The target is an ArsR-type helix-turn-helix protein, a member of a family of DNA-binding regulators. The site on it is largely helical, joining residues near the N-terminus to a long C-terminal stretch, and it mixes hydrophobic and charged side chains.

Target sequence: MGKYDPAIQEIFHALADPTRCAIVAALGQGPCTVSMLAEPFQMALPSLMKHLAVLERSGVVRSHKQGRIRTCELVPARLEQAEQWLAAQRAVWEARADRMVAFVETLHRQEQAHGRGRR

The starting design was a 92-residue minibinder with three helices: MSLASELRELFRRFRIVLKELETGSGDPDDAKEVFRKILREFREVLSRYGDSGNEEFRELAEDLIDEMYFLFSPALLLFALRRRRRRRERRR

All structures and changes in binding described here were computed, and none was observed in an experiment. Each candidate was made from the best design so far, called the parent. Every edit is in the binder, and each contact names the binder residue first and its target partners second.

The first candidate combined F14L in helix 1 with L64I and E67R in helix 3. All three old residues touched target W93; L64 also met R96, A97 and M100, and E67 formed a salt bridge with R96. The resulting complex was predicted to be about as tight as the parent's, so the parent stayed. I64 kept only R96 and M100, while R67 lay against V92, W93 and R96, with its charge near K3 and R96. The salt bridge seemed dispensable, perhaps because the long arginine chain still packed well.

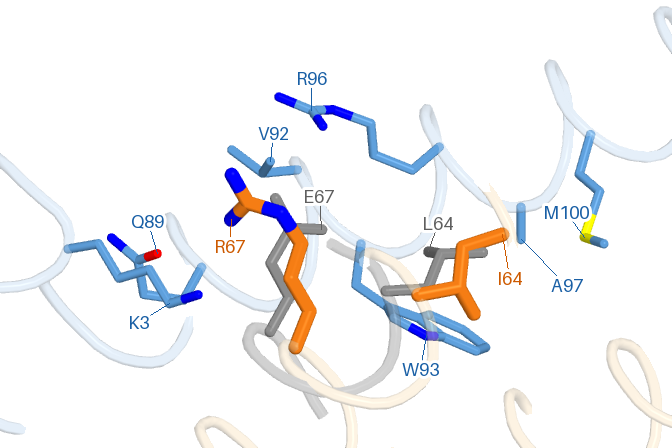
E67R and L64I near target K3, W93, R96 and M100, with old side chains gray, new ones orange and target residues blue, as in all the close-ups. The close-ups each come from a single predicted structure, whose polar contacts are dashed; some don't hold up in repeat predictions, and the text doesn't count them.

Next came A61M, L71F and R82F, all in helix 3. A61 had grazed target M100, L71 had rested on Q89, R90 and W93, and R82 had brushed E83 and L86. The model rated this a poorer binder, and it was dropped. M61 reached M100 and F82 met L79 and E83, but F71 traded R90 for W85. A rigid ring may fit poorly at 71, though any of the edits could have been responsible.

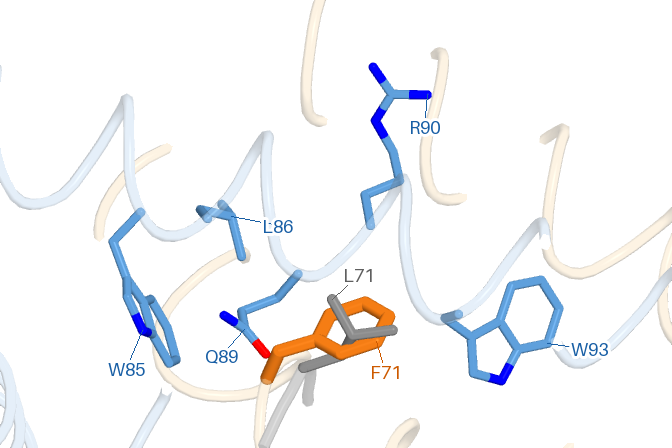
L71F with target W85, Q89, R90 and W93.

Another candidate carried R15H, D66M and P74F. R15, in helix 1, had lain on target W93 and paired with E94 and D98. In helix 3, D66 had skimmed K3, and P74 had sat against F12, W85 and L86. These edits left the binder weaker in the prediction and were discarded. M66 found M1 and F74 added I8, but H15 kept only a hydrogen bond to E94. Histidine is shorter than arginine and mostly uncharged, so it probably served this acidic patch less well.

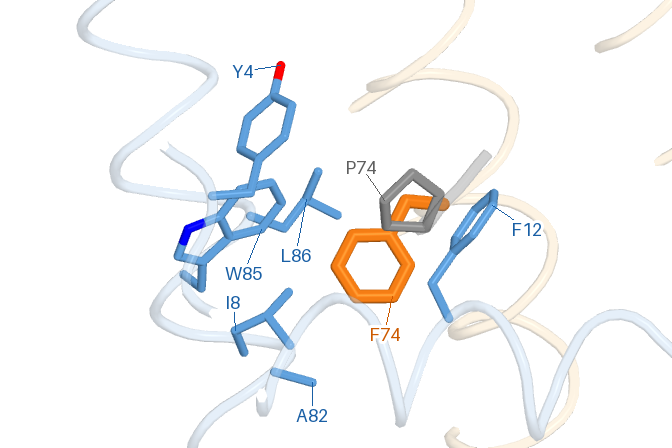
P74F with target I8, F12, W85 and L86.

M68F, L71F and R82Q were then tried together. M68 had touched target W93, L71 had lain on the same ring, and R82 had been at the edge of E83 and L86. With these edits, the binder was expected to hold the target far less firmly, and the parent stood. The model could not place it reliably, leaving no contacts to read. Crowding of W93 by the added rings is one possibility.

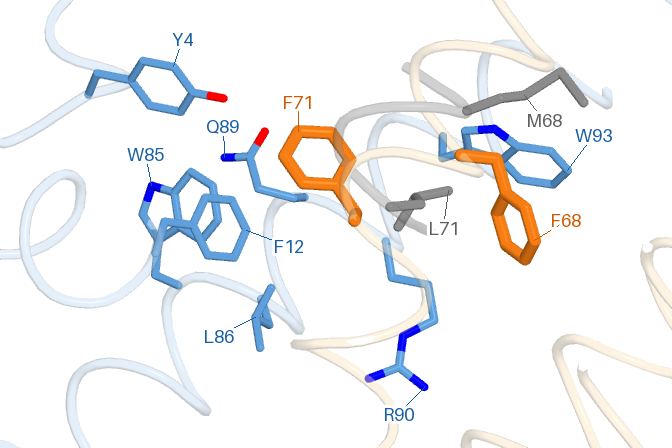
L71F and M68F with target W85, Q89, R90 and W93.

The following candidate made F57I, E67Y and P74V in helix 3. F57 had covered target M100 and V104, E67 had paired with R96, and P74 had met F12, W85 and L86. Its computed affinity came out behind the parent's, and it was set aside. I57 shifted from M100 toward F103 and L107, Y67 packed without a salt bridge, and V74 lost W85. Since arginine at 67 had been tolerated, the changes at 57 and 74 were the likelier causes.

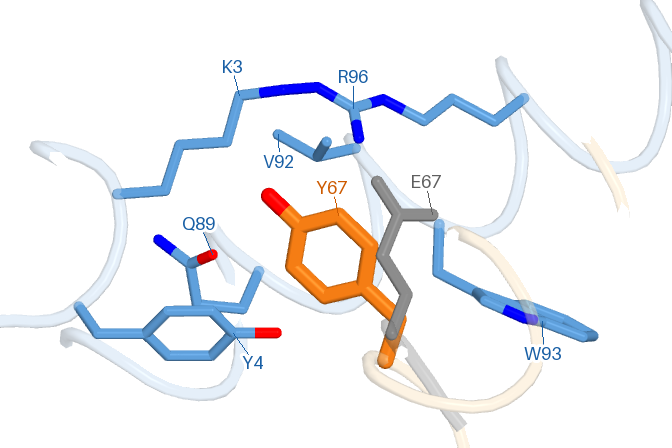
E67Y with target V92, W93 and R96.

R8L, R15M and D66Y followed. R8, in helix 1, had lain on target V101 and paired with E105, R15 had paired with E94 and D98, and D66 had only skimmed K3. The complex was predicted to be much looser, and the edits were rejected. No dependable arrangement emerged. Removing both arginines plausibly deprived the target's acidic side chains of their partners.

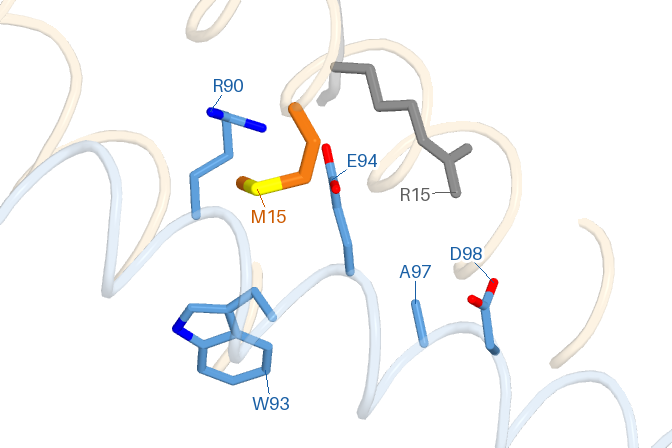
R15M with target W93, E94 and D98.

D63N was made alone, at a helix 3 residue that had only grazed target R96. It gave a binder likely on par with the parent, which was retained. N63 grazed R96 in the same way, suggesting that the charge contributed little in this design.

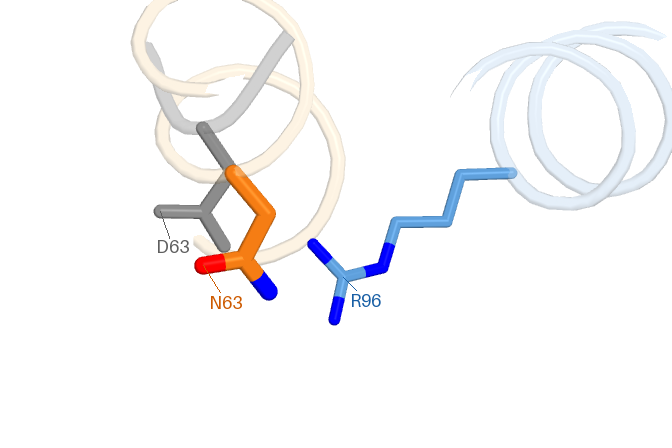
D63N with target R96.

The next edits were F42L, L60Q and E67Q. F42, in helix 2, had touched target M100; in helix 3, L60 had touched F103 and E67 had paired with R96. They left an equally good binder by prediction and were not kept. L42 made no lasting contact, Q60 merely brushed M100, and Q67 hydrogen-bonded to R96 while still lying on W93. The contacts from 42 and 60 were apparently secondary, and a neutral polar group could serve at 67.

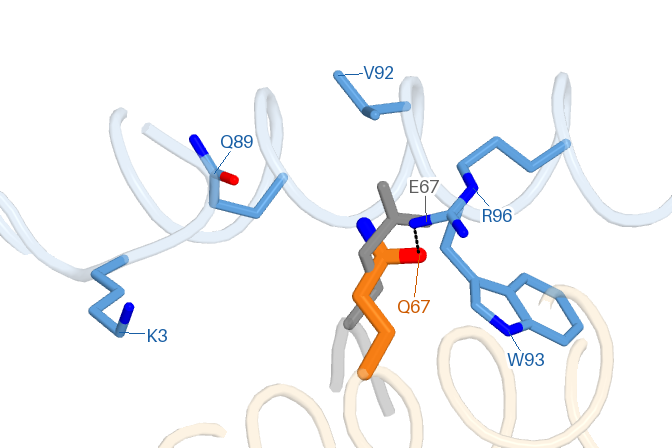
E67Q with target W93 and R96.

Then came L7I and R8A in helix 1, with L78D in helix 3. L7 had rested on target M100, R8 on V101 and E105, and L78 on F12 and E83. The modelled binder held the target far less firmly and was dropped. Its placement was too uncertain to interpret. An aspartate between an aromatic ring and a glutamate would probably be costly, as might losing the arginine at 8.

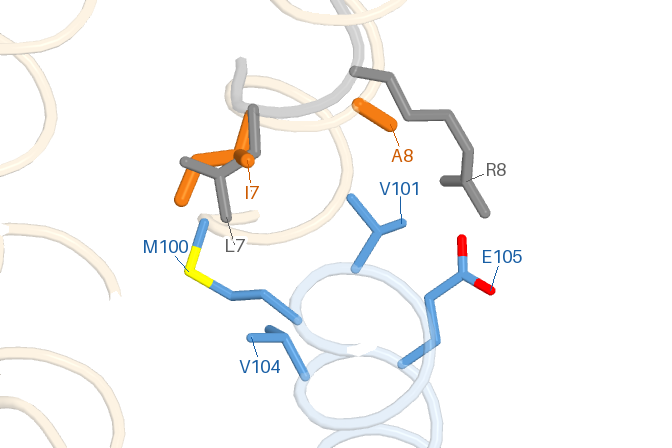
L7I and R8A with target M100, V101, V104 and E105.

A4V and L18V in helix 1 were combined with L78Q. A4 had touched target E105, L18 had touched R90, and L78 had covered F12 and E83. Predicted affinity fell behind, so the parent remained. V4 gained V104, but V18 scarcely reached R90, Q78 left F12 for L86, and binder L81 lost V24. As with aspartate, a polar side chain at 78 seemed ill suited to this hydrophobic patch.

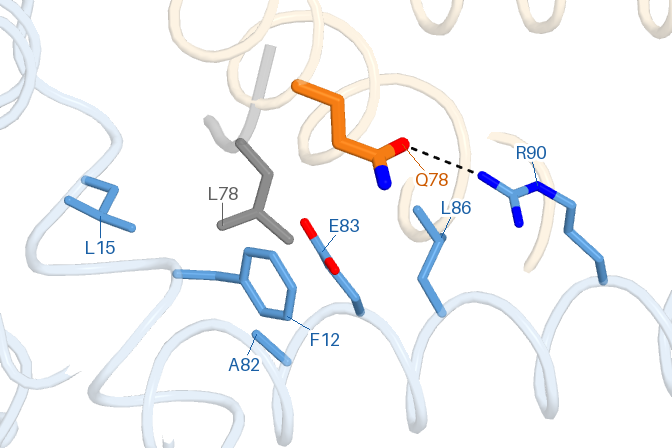
L78Q with target F12, E83 and L86.

Another candidate joined R15Y and E22W in helix 1 to F70M in helix 3. R15 had paired with target E94 and D98, E22 had paired with R90, and F70 had lain against M1, K3 and W85. This complex was likely much looser than the parent's and was discarded. The model found no trustworthy fit. Losing the charges at 15 and 22 together is a plausible cause, though the edits could not be separated.

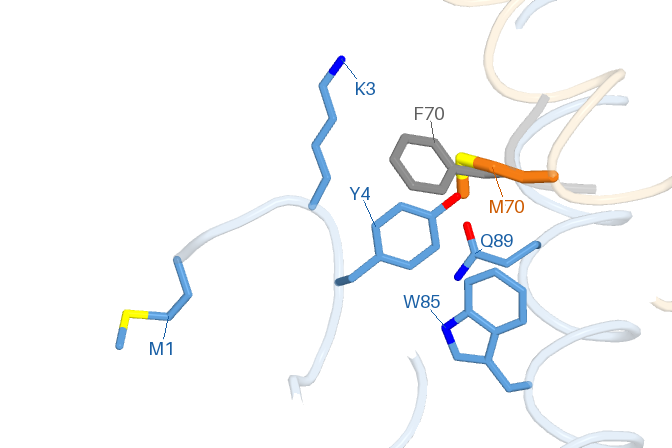
F70M with target M1, K3 and W85.

R82H alone changed a residue that had brushed target E83 and L86. The model judged it level with the parent, and it was not adopted. H82 lay against E83 and hydrogen-bonded to it, while binder L60 moved from F103 to M100. A new hydrogen bond at the rim may gain little when water can supply the same interaction.

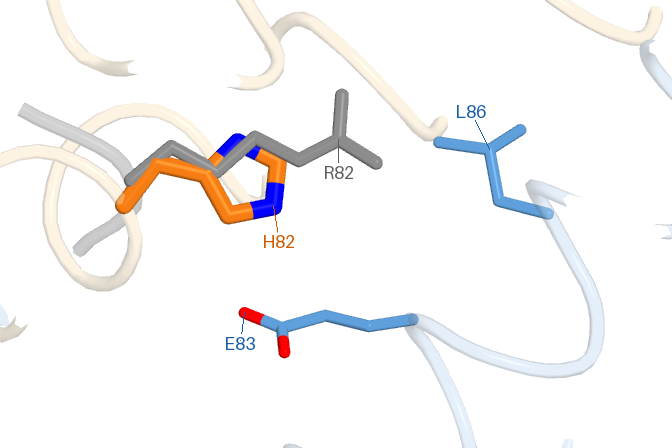
R82H with target E83 and L86.

F70T, also made alone, replaced the ring that had touched target M1, K3 and W85. It left the binder stronger in the prediction and became the new parent. T70 kept only W85, and binder E22 lost its salt bridge to R90, so the contacts do not explain the gain. A small polar residue may sit more easily beside the target's N-terminus than a bulky hydrophobic one.

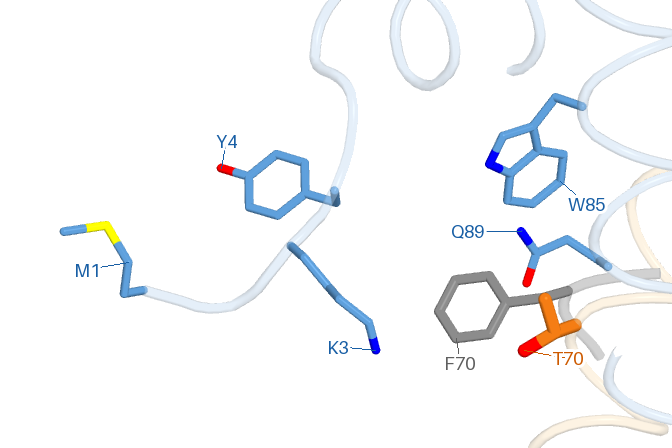
F70T with target M1, K3 and W85.

On that parent came L7F and F11M in helix 1 and A80M in helix 3. L7 had touched target M100, F11 had spanned W93, A97 and V101, and A80 had grazed C21. The binder was expected to hold just as firmly, so the F70T parent stayed. F7 added V104, M11 lost V101, and M80 made no stable contact. A gain at 7 may have offset a loss at 11.

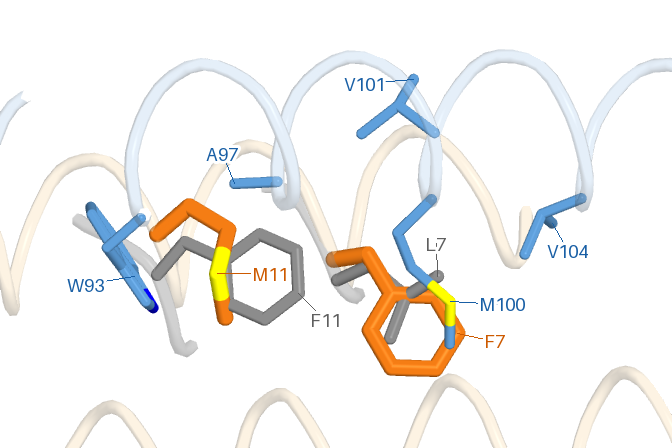
F11M and L7F with target W93, A97, M100, V101 and V104.

E41D and Y49G in helix 2 were tried with P74F. E41 had no regular partner, Y49 had touched target L107, and P74 had sat on F12, W85 and L86. Computed affinity came out behind, and the edits were dropped. D41 and G49 stayed clear of the target. F74 kept the proline's partners, but binder L78 lost F12 and L81 lost L15. The ring may have displaced its neighbors, or glycine may have destabilized helix 2.

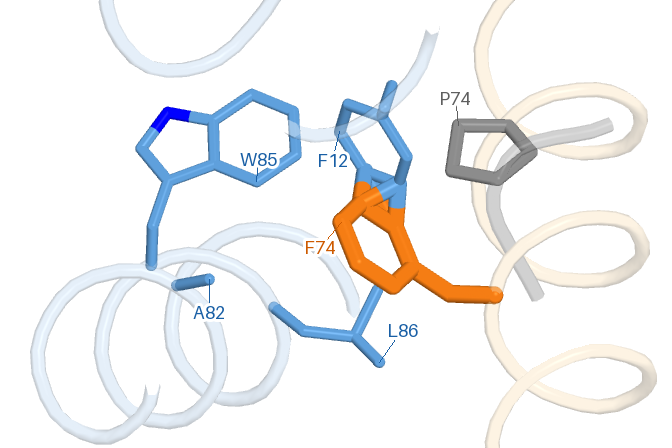
P74F with target F12, W85 and L86.

L7F was next combined with E67D and R84A. L7 had touched target M100, E67 had met W93 and R96, and R84, late in helix 3, had lain on A22 and A25. The complex was predicted to be tighter, and all three edits were carried forward. F7 covered M100 and V104, D67 kept the salt bridge to R96, and A84 lightly touched C21 and A25. Wider hydrophobic coverage, or removing a charge from a nonpolar surface, could have helped, but no edit was tested alone.

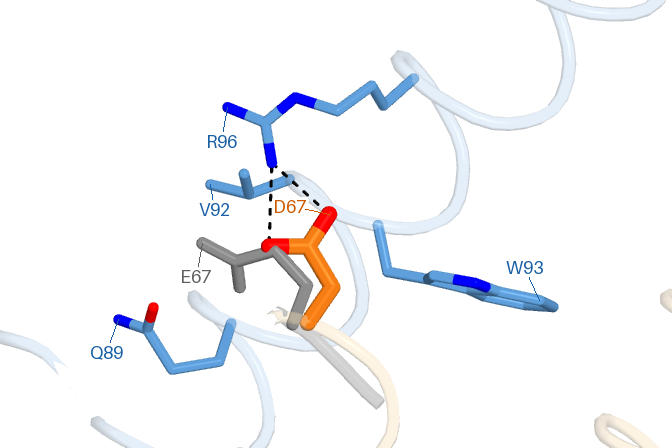
E67D with target W93 and R96.

The next candidate carried the reversion F7L with E56T and L71M in helix 3. F7 had covered target M100 and V104, E56 had touched F103, and L71 had rested on Q89, R90 and W93. It was likely on par with the parent, which stayed. L7 and T56 kept the same partners, and M71 added L86. Flexible methionine apparently fitted where phenylalanine may not have, and the ring at 7 looked optional.

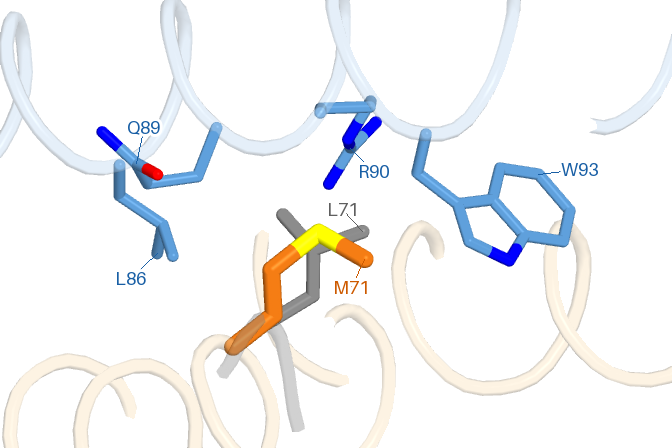
L71M with target L86, Q89, R90 and W93.

R15Y, Y49D and R85Y followed. In this parent, R15 had lain on target W93 and paired with E94, close to the like-charged R90. Y49 had no regular partner, and R85, in helix 3, had touched A25. The edits left a weaker predicted binder and were rejected. Y15 lay on R90 and W93 without the salt bridge, D49 stayed clear, and Y85 turned toward target L74, P76 and L79. Extra packing probably did not make up for the charge lost at 15.

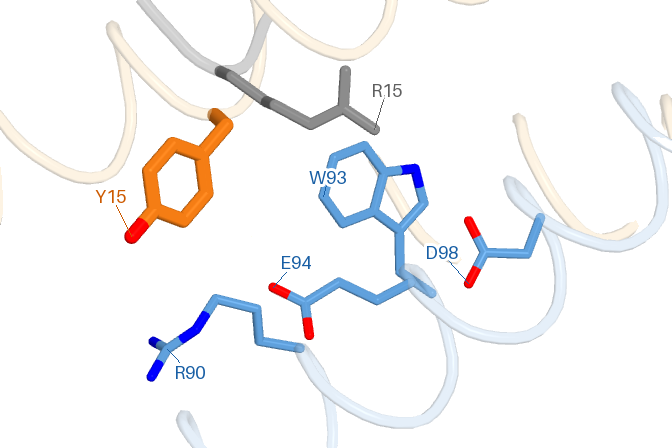
R15Y with target R90, W93, E94 and D98.

D63E, L77I and R85M were then made in helix 3. D63 had by now formed a salt bridge with target R96, L77 had touched F12 and A16, and R85 had lain on A25. With these edits the modelled binder held the target more firmly, and they were kept. E63 preserved the bridge, I77 added L15, and M85 stayed on A25. Better filling of the hydrophobic patch and an uncharged partner for A25 may both have contributed.

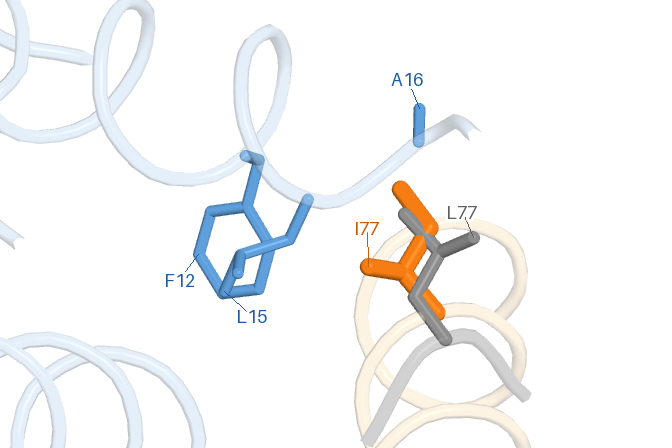
L77I with target F12, L15 and A16.

That candidate was the best overall, predicted to bind far better than the starting design. It carried L7F, D63E, E67D, F70T, L77I, R84A and R85M.

Final sequence: MSLASEFRELFRRFRIVLKELETGSGDPDDAKEVFRKILREFREVLSRYGDSGNEEFRELAEELIDDMYTLFSPALILFALRRAMRRRERRR

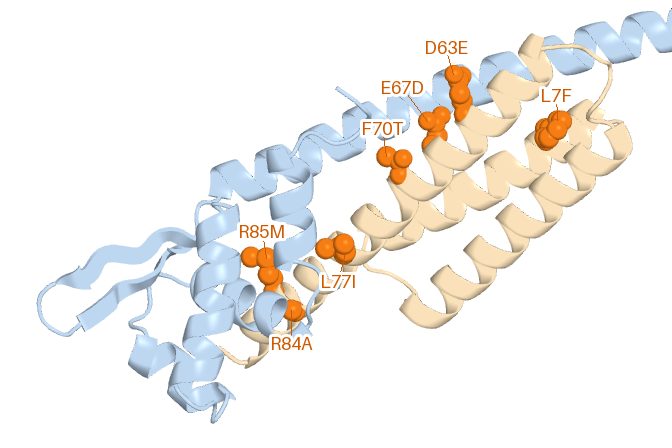
The final complex, with the target pale blue, the binder pale orange and side chains that differ from the start shown as orange spheres.

For this target, the predictions favor hydrophobic coverage of two patches. Around target W93, A97, M100 and V104, the binder supplied F11, F14, F57, L64 and M68, with leucine or phenylalanine at 7 and leucine or methionine at 71. Around target F12, L15, C21 and A25, the favored set was P74, I77, L78 and L81, followed by uncharged A84 and M85.

The predictions also favor arginines at binder positions 8 and 15, facing target E105 and E94. Acidic residues at 63 and 67 suited target R96, although neither charge appeared essential. At 70, threonine was preferred to phenylalanine, the only gain traced to a single edit.

The changes to avoid are replacing R8, R15 or P74, making 78 polar, and putting phenylalanine at 71. Each appeared only in candidates predicted to bind less well, but always alongside other edits, so their individual costs remain inferred.